# Designing a minibinder for a clostridial NUDIX hydrolase

The starting design is a helical minibinder of 65 residues, set against a NUDIX hydrolase from Clostridia, or possibly one domain of it. Every structure and outcome here comes from computation, and nothing has been measured.

Target sequence: MGYVSDMRRRIGHDPLIFVGASVLLADSKGRLLLQRRADNGLWGYHGGAAELYEEVSAAARRELKEETGLTAGNMTLFGVYSGPRTAYTYPNGDRASIVDVVYLCTDYTGTPHPQQGEVSELRWFDPEELPEDITPTCRPALEEYARRAAVNETHPRG

Starting binder: MSEEEKWVRIYREAARLYAAGDKEAVLKLFEENGIPANEENLKAFLKIAIGYYPEELKEFREVLR

A model of the two together, with the target as the first chain:
């Protein structure tokens, strides 16, 4: 039983600010490992809510391991996304104002496998060919990643 | 009625409007009920709702696949 779940017992559906801890996991060619949710078929990166007193980077590593089996080594802060684009109303009416702290990780070990029951598929995507069916709160970070990848390709070639 | 029944009715109407091509009506319905959505994320949110209430919204699963 975690912090968000405990707060819902106390405040019901009222808006709750919480911190998401997430990882953009990239290979040496800049492709992203994305996961497809079993319940709705939407793609997104890896992550979940940080718990009380947990370092956000530790939460991101924990969620990556749970969802993909991968162990993160070094990570760098990619960005923090908040406001309307990471606001979320769950289908049961729970309202969330999510502050999504997103790390970039290219230093990982293990063989990816989807978390049974929660993740139906893991797949590598070129940043220029991201899937259409994306979890809405993942769009800001994914768009920024794709934007940087496009600038880097254009810049080296002129 | 229960809060769950209320949400299912909202999502059922939203799915019907979406299937009819009336995205603007879906957005208005969501705004009235505190659901932050835009045209780009509308389909994704409906898929989320169907995944959350799979039996109650099963008639719309194929339409949104």
């Amino acid at each position: 039983m975690g912090y968000v779940s405990d707060m819902r017992r106390r405040i019901g559906h009222d808006p709750l600010i919480f911190v998401g801890a997430s990882v953009l996991l990239a290979d040496s060619k800049g492709r992203l490992l994305l996961q497809r949710r079993a319940d709705n078929g939407l793609w997104g990166y890896h992550g979940g809510a940080a718990e009380l007193y947990e370092e956000v980077s530790a939460a991101a590593r924990r969620e990556l391991k749970e969802e993909t089996g991968l162990t993160a080594g070094n990570m760098t802060l990619f960005g923090v996304y908040s406001g309307p684009r990471t606001a979320y109303t769950y289908p049961n009416g729970d309202r969330a104002s999510i502050v999504d702290v997103v790390y970039l990780c290219t230093d990982y070990t293990g063989t990816p496998h989807p978390q049974q029951g929660e993740v139906s598929e893991l797949r590598w995507f070129d940043p220029e060919e991201l899937p259409e069916d994306i979890t809405p709160t993942c769009r800001p970070a994914l768009e920024e990643y794709a934007r940087r990848a496009a600038v880097n390709e254009t810049h080296p070639r002129g | 009625m229960s809060e769950e029944e209320k949400w299912v009715r909202i999502y059922r109407e939203a799915a019907r409007l979406y299937a009819a091509g009336d995205k603007e009506a879906v957005l208005k319905l969501f705004e009235e009920n505190g659901i932050p959505a835009n045209e780009e994320n509308l389909k994704a949110f409906l898929k989320i709702a169907i995944g959350y209430y799979p039996e109650e919204l099963k008639e719309f699963r194929e339409v949104l696949r």

The binder's third helix lies across the target's Leu42, Tyr88 and Pro136. Its Trp7, Tyr11, Tyr52 and Tyr53 gather around the target loop containing Pro91 and Asn92, while its Lys47 forms a salt bridge with target Asp133. Each mutant is compared with its parent, the best design up to that point.

## Y53M

Binder Tyr53, in the loop after helix 3, rests against target Pro91 and hydrogen-bonds to its backbone. Is Y53M predicted to be a poorer binder than the parent?

Yes, far poorer, and the mutation is dropped. The mutant cannot be placed reliably on the target. Methionine has neither a flat ring to lay against proline nor a hydroxyl for the hydrogen bond, and either loss could be responsible.

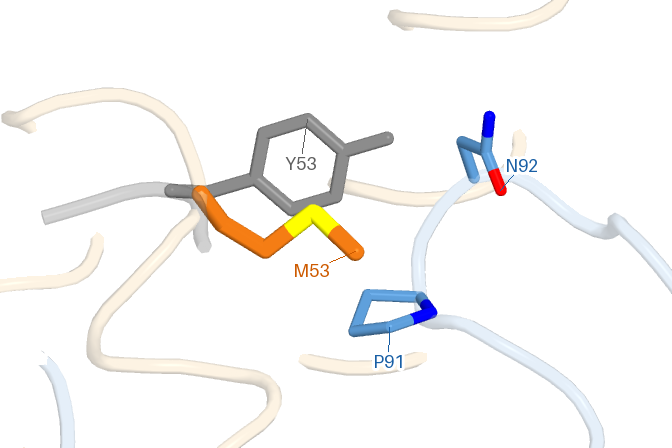
Y53M overlaid on the parent's pose near target Pro91 and Asn92, with the old side chain gray, the new one orange and target residues blue. Dashes in these pictures mark polar contacts in a single prediction; a bond that most other predictions lack is treated as absent in the text.

## A37S

Binder Ala37 sits in the loop before helix 3 and has no consistent contact with the target. Is A37S predicted to be favourable or unfavourable for binding?

Neither; it looks neutral, and the parent stays. Serine makes no lasting contact either, which probably explains the indifference. Elsewhere, binder Tyr52 trades its hydrogen bond to target Asn92 for contact with Tyr90.

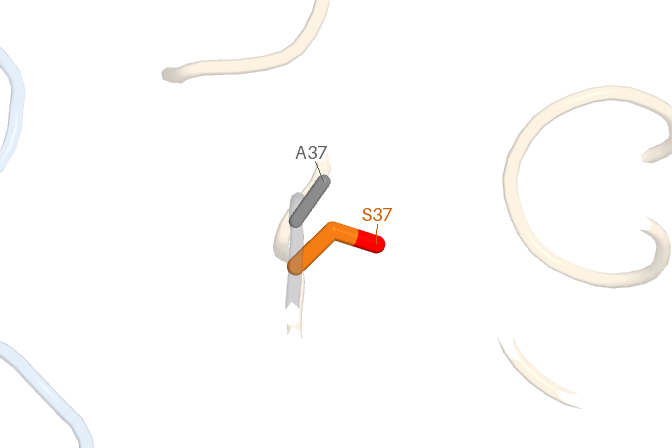
A37S, with no target residue near enough to be drawn.

## G51D

Binder Gly51, in helix 3, only grazes target Asp39. How does G51D alter the way the binder is expected to recognise the target?

Recognition worsens sharply, so glycine stays. No dependable binding pose emerges. The mutation would put a carboxylate beside that of target Asp39, making charge repulsion a likely cause.

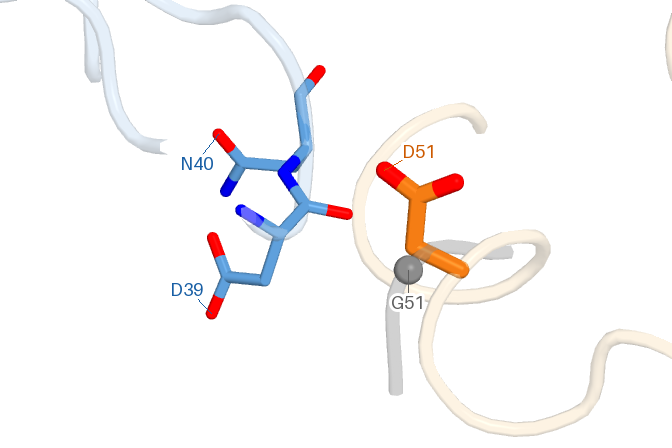
G51D beside target Asp39 and Asn40.

## A44K

Binder Ala44, in helix 3, nestles against target Leu42 and Pro136. Is A44K a gain-of-affinity mutation in the predictions?

No, predicted affinity falls steeply, and lysine is rejected. The mutant finds no convincing position on the target. A methyl group suits this close, nonpolar contact, whereas a long, charged side chain probably has too little room.

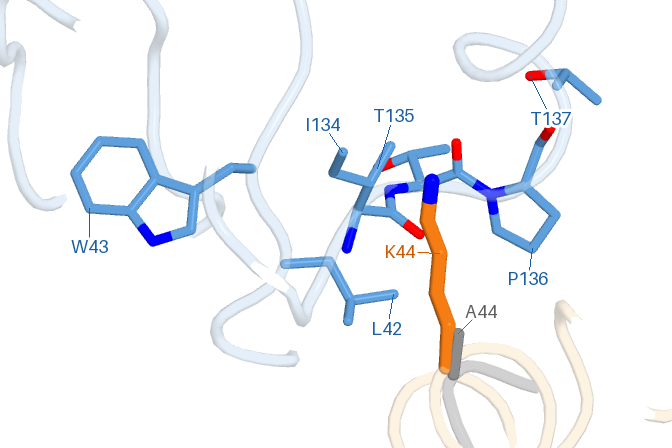
A44K overlaid on the parent's pose, among target Leu42, Trp43 and Ile134 through Thr137.

## Y11E

Binder Tyr11 reaches from helix 1 to lie against target Pro91 and hydrogen-bond to its backbone. Does predicted binding survive Y11E intact?

No, it weakens drastically, and the parent is retained. The modelled complex becomes too uncertain to read contacts from. Glutamate presumably makes a poor partner for the proline, offering a charge where there was a broad aromatic face.

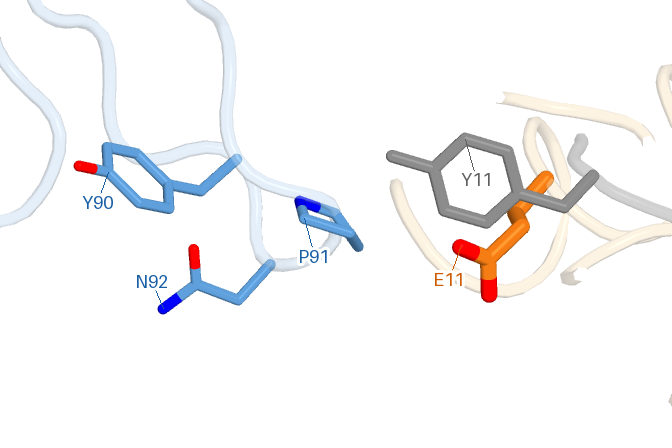
Y11E overlaid on the parent's pose beside target Tyr90, Pro91 and Asn92.

## G51N

Binder Gly51, at the edge of target Asp39, now becomes asparagine. Is G51N expected to bind more poorly than the parent?

No, it is about equivalent and is not carried forward. Asn51 touches target Asn40, and other contacts shuffle, with binder Glu3 and Trp7 each losing a hydrogen bond. Since asparagine is close to aspartate in size, the trouble with G51D was probably its charge.

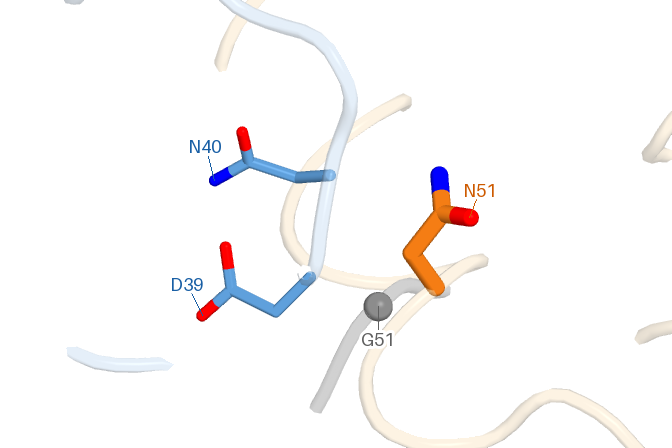
G51N beside target Asp39 and Asn40.

## F45H

Binder Phe45, in helix 3, makes only glancing contact with target Thr89. Do the predictions make F45H favourable or unfavourable for binding?

Strongly favourable, and this mutant becomes the parent. His45 lies against target Tyr88 and hydrogen-bonds to it. The likely advantage is that histidine keeps a flat ring while adding polar nitrogens that can pair with a tyrosine hydroxyl.

Around it, binder Trp7 gains contact with target Pro91, Lys47 settles against Asp133, and Tyr52 reaches Tyr90. The gain comes even though binder Glu3, Trp7 and Tyr11 lose their hydrogen bonds to the target.

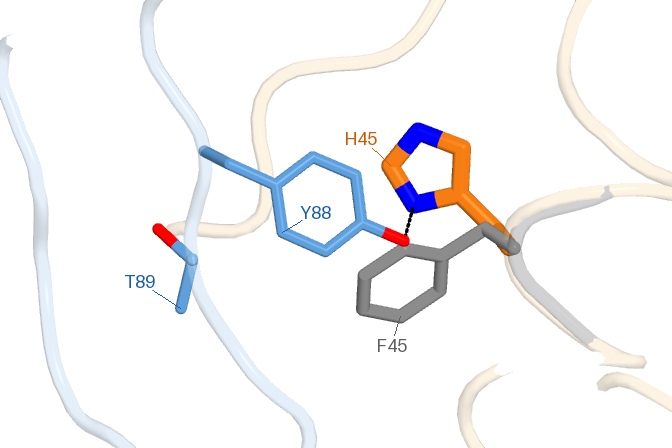
F45H next to target Tyr88 and Thr89.

## Y52H

In the new parent, binder Tyr52 in helix 3 spans target Tyr90, Pro91 and Asn92. How does Y52H change predicted recognition of the target?

Recognition worsens, and tyrosine is kept. Of those three target residues, His52 touches only Pro91. The smaller ring seems unable to cover as much of the loop, and a new contact between binder Pro36 and target Ala87 does not compensate.

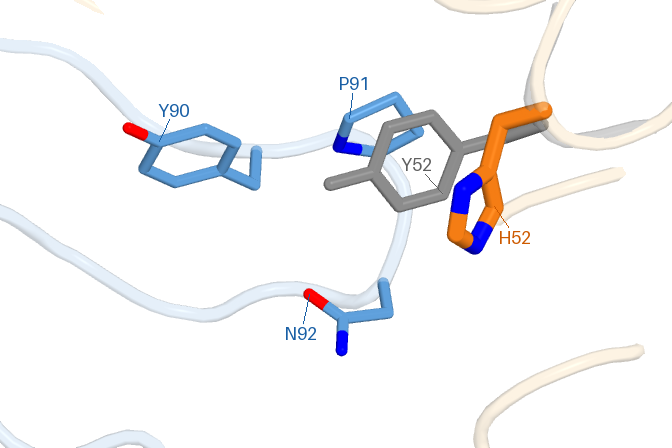
Y52H against target Tyr90, Pro91 and Asn92.

## I48V

Binder Ile48, in helix 3, contacts target Leu42, Tyr88, Pro91 and Pro136. Is I48V predicted to be a gain-of-affinity mutation?

No, predicted affinity is essentially unchanged, and the parent stands. Val48 still meets target Tyr88 and Pro91 but no longer reaches Leu42 or Pro136. Losing those contacts at no clear cost suggests that the full nonpolar bulk of isoleucine contributes little here.

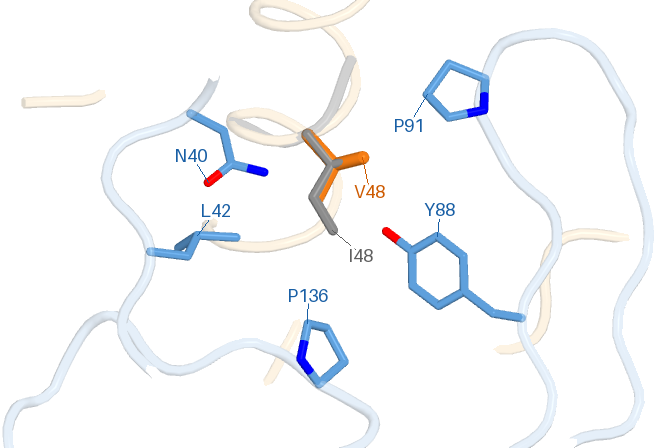
I48V among target Asn40, Leu42, Tyr88, Pro91 and Pro136.

## A44M

Binder Ala44, still tucked against target Leu42 and Pro136, is this time replaced by an uncharged residue. Does modelled binding come through A44M intact?

No, it weakens greatly, and alanine stays. Met44 touches the same two target residues, but binder Glu40 loses contact with target Arg139, and binder Asn41 with Pro136. The longer side chain may prop this end of the helix away from the surface. With both lysine and methionine faring badly, size is the likely common problem.

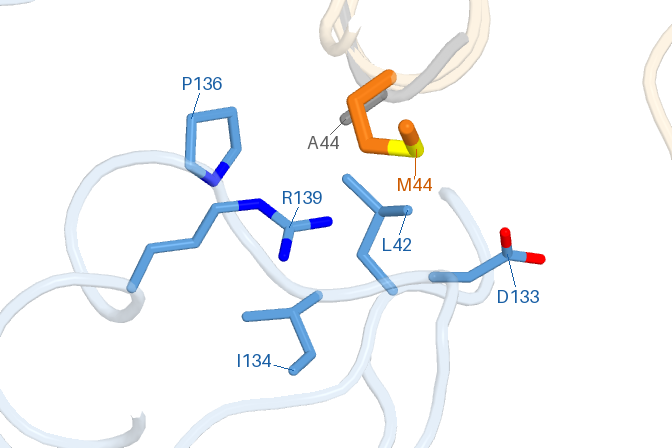
A44M near target Leu42, Asp133, Ile134, Pro136 and Arg139.

## N41Y

Binder Asn41, early in helix 3, touches target Pro136 and hydrogen-bonds to Arg139. Is the N41Y mutant a poorer binder in the predictions?

No, it is roughly equivalent, and the parent is unchanged. Tyr41 leans against both target residues without the hydrogen bond, so ring contact may stand in for the polar one. Small gains and losses elsewhere also appear to cancel.

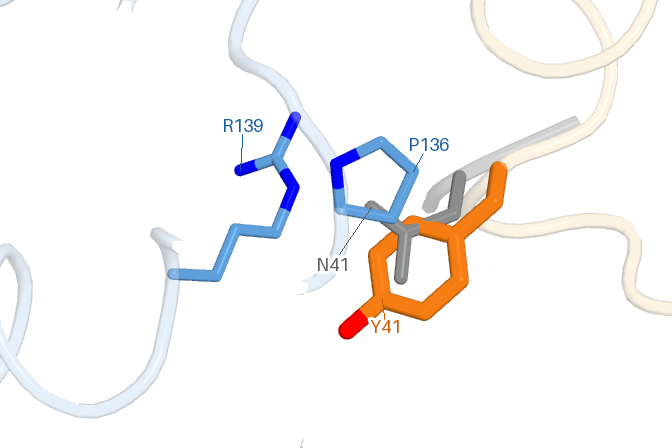
N41Y beside target Pro136 and Arg139.

## K43I

Binder Lys43, in helix 3, forms a salt bridge with target Asp133 in this parent. Is K43I expected to be favourable or unfavourable for binding?

Unfavourable, so it is set aside. Ile43 has no persistent target contact. Binder Asn41 also loses its hydrogen bond to target Arg139, and binder Lys47 sits less snugly against Asp133. The salt bridge probably helps hold this stretch of helix in place.

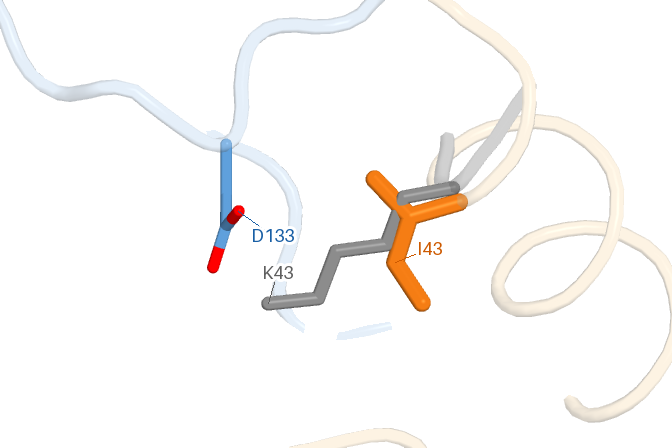
K43I near target Asp133.

## Y11V

Binder Tyr11 still lies against target Pro91, though without its original hydrogen bond. What does Y11V do to predicted recognition?

Recognition becomes far worse, and the mutant is discarded. It has no trustworthy pose on the target. Valine is nonpolar yet fares badly, as glutamate did, which suggests that this position needs the reach and flat face of a ring.

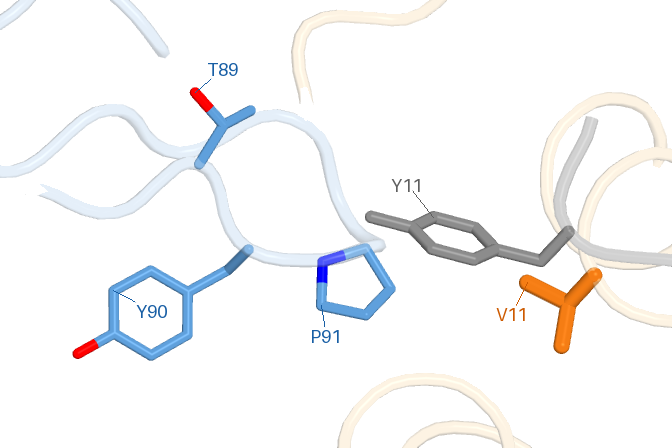
Y11V overlaid on the parent's pose beside target Thr89, Tyr90 and Pro91.

## K43E

Binder Lys43, the salt-bridge partner of target Asp133, now has its charge reversed. Does K43E bring a gain in computed affinity?

No, computed affinity drops heavily, and lysine remains. Glu43 makes no stable target contact, and binder Asn41 and Lys47 suffer the same losses as in K43I. The larger penalty fits the idea that glutamate both removes an attraction and adds repulsion from Asp133.

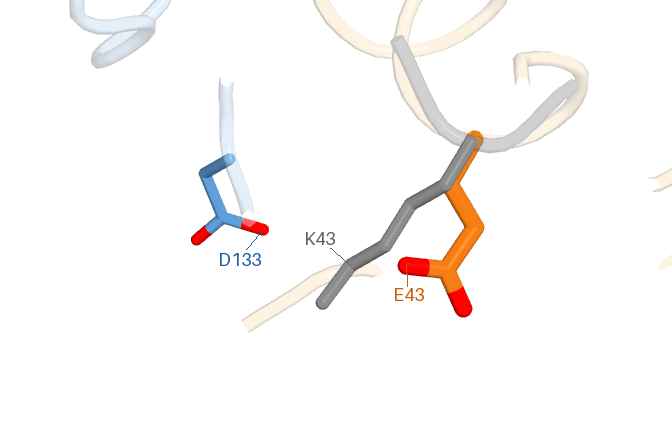
K43E near target Asp133.

## I35K

Binder Ile35, in the loop before helix 3, just brushes target Thr89. Is binding predicted to survive I35K intact?

No, it weakens, and the mutation is not kept. Lys35 touches target Thr89 and hydrogen-bonds to its backbone, while binder Trp7 loses contact with target Asn92 and binder Lys47 eases away from Asp133. The contacts do not clearly explain the decline, though isoleucine may help support the binder's own fold.

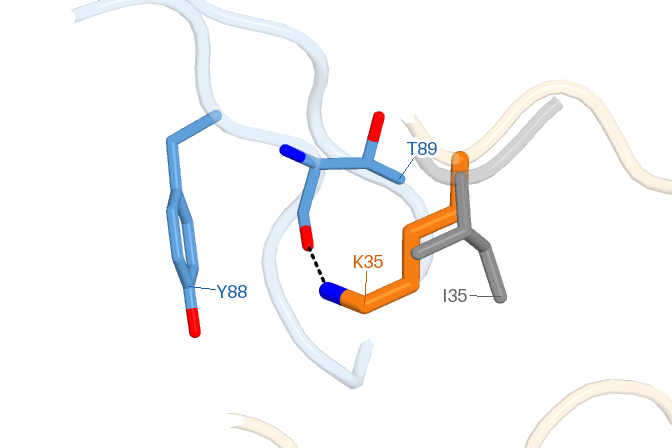
I35K beside target Tyr88 and Thr89.

## E3K

Binder Glu3, near the start of helix 1, has only marginal contact with target His13 in this parent. Is E3K modelled as a poorer binder than the parent?

Yes, poorer, so glutamate is retained. Lys3 is just as marginal against His13. Elsewhere, binder Pro36 gains contact with target Thr89, and binder Glu40 loses contact with Arg139. These small shifts offer no clear explanation.

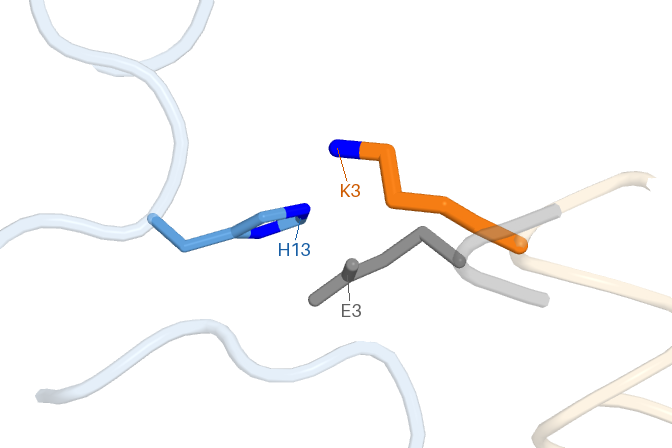
E3K near target His13.

## K47A

Binder Lys47, in helix 3, touches target Asn40, Leu42 and Asp133. It forms a salt bridge with Asp133 but also lies near the positive Arg36. Is K47A favourable or unfavourable for predicted binding?

Unfavourable, and the parent holds. Ala47 keeps only the contact with target Leu42. The salt bridge and the contacts along the lysine chain apparently outweigh any repulsion from Arg36.

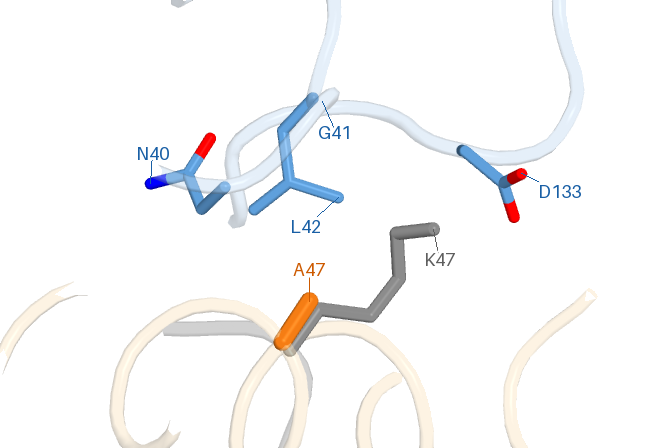
K47A among target Asn40, Gly41, Leu42 and Asp133.

## I48D

Binder Ile48, surrounded by target Leu42, Tyr88, Pro91 and Pro136, is exchanged for an acidic residue. How is I48D expected to alter recognition of the target?

Recognition improves, and this mutant becomes the parent. Asp48 hydrogen-bonds to target Asn40 and Tyr88 while still touching Pro91. Binder His45 gives up its own hydrogen bond to Tyr88, and binder Pro36 gains contact with target Ala87 and Tyr88.

I48V suggested that the contacts with Leu42 and Pro136 were dispensable. Aspartate probably does better because it engages polar groups that neither isoleucine nor valine can bond with.

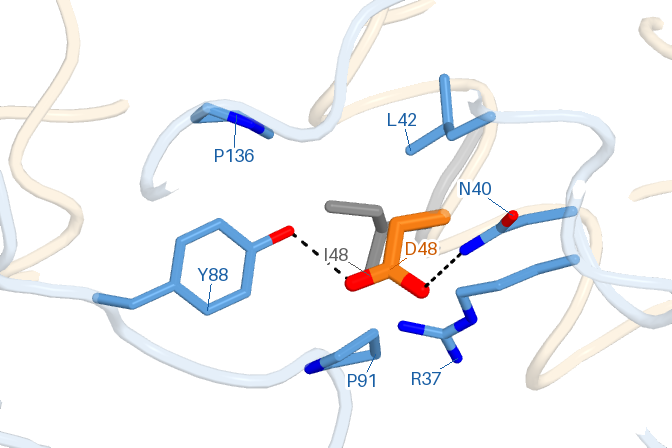
I48D among target Arg37, Asn40, Leu42, Tyr88, Pro91 and Pro136.

## P36M

Binder Pro36, in the loop before helix 3, now rests against target Ala87 and Tyr88. Is P36M a predicted gain-of-affinity mutation?

No, predicted affinity is about the same, and proline stays. Met36 touches target Pro84 and Ala87, and its backbone hydrogen-bonds to Thr89. These gains may simply offset the lost contacts between this position and Tyr88, and between binder Glu3 and target His13.

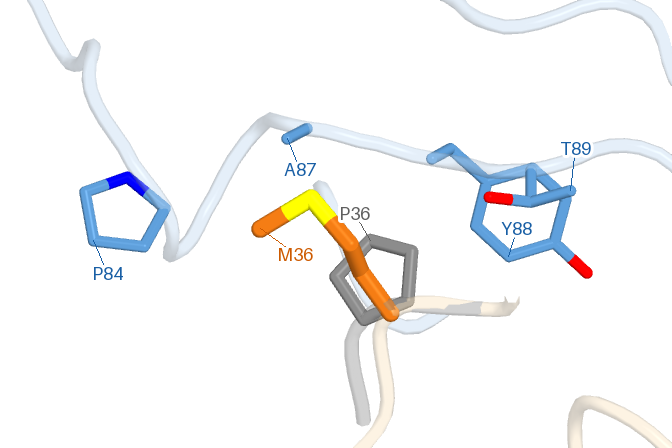
P36M beside target Pro84, Ala87, Tyr88 and Thr89.

## The resulting design

The best design overall is F45H/I48D. It is predicted to bind far better than the starting design, and its interface is modelled with confidence.

Final binder: MSEEEKWVRIYREAARLYAAGDKEAVLKLFEENGIPANEENLKAHLKDAIGYYPEELKEFREVLR

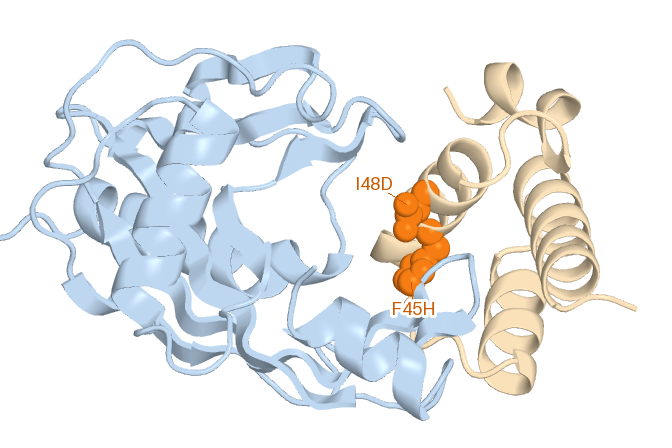
The whole final complex, with the target pale blue, the binder pale orange and the mutated side chains of F45H/I48D shown as orange spheres.

## What this target wants from a binder

The predictions favor large aromatic side chains around target Pro91, supplied by binder Tyr11, Tyr52 and Tyr53, with Trp7 alongside at Asn92 and Gly93. Every replacement tried at those tyrosines lowers predicted binding.

Near target Tyr88 and Asn40, they favor polar partners: histidine at binder position 45 and aspartate at 48. They also favor a small residue at 44, facing target Leu42 and Pro136, and lysines at 43 and 47 to pair with Asp133.

The things to avoid are long side chains at 44, negative charge at 43 or 51 near the target's aspartates, and, for less clear reasons, lysine at 3 or 35. Binder positions 36, 37 and 41 each tolerate the one alternative tried, as does 51 with neutral asparagine, but none of these brings a predicted gain.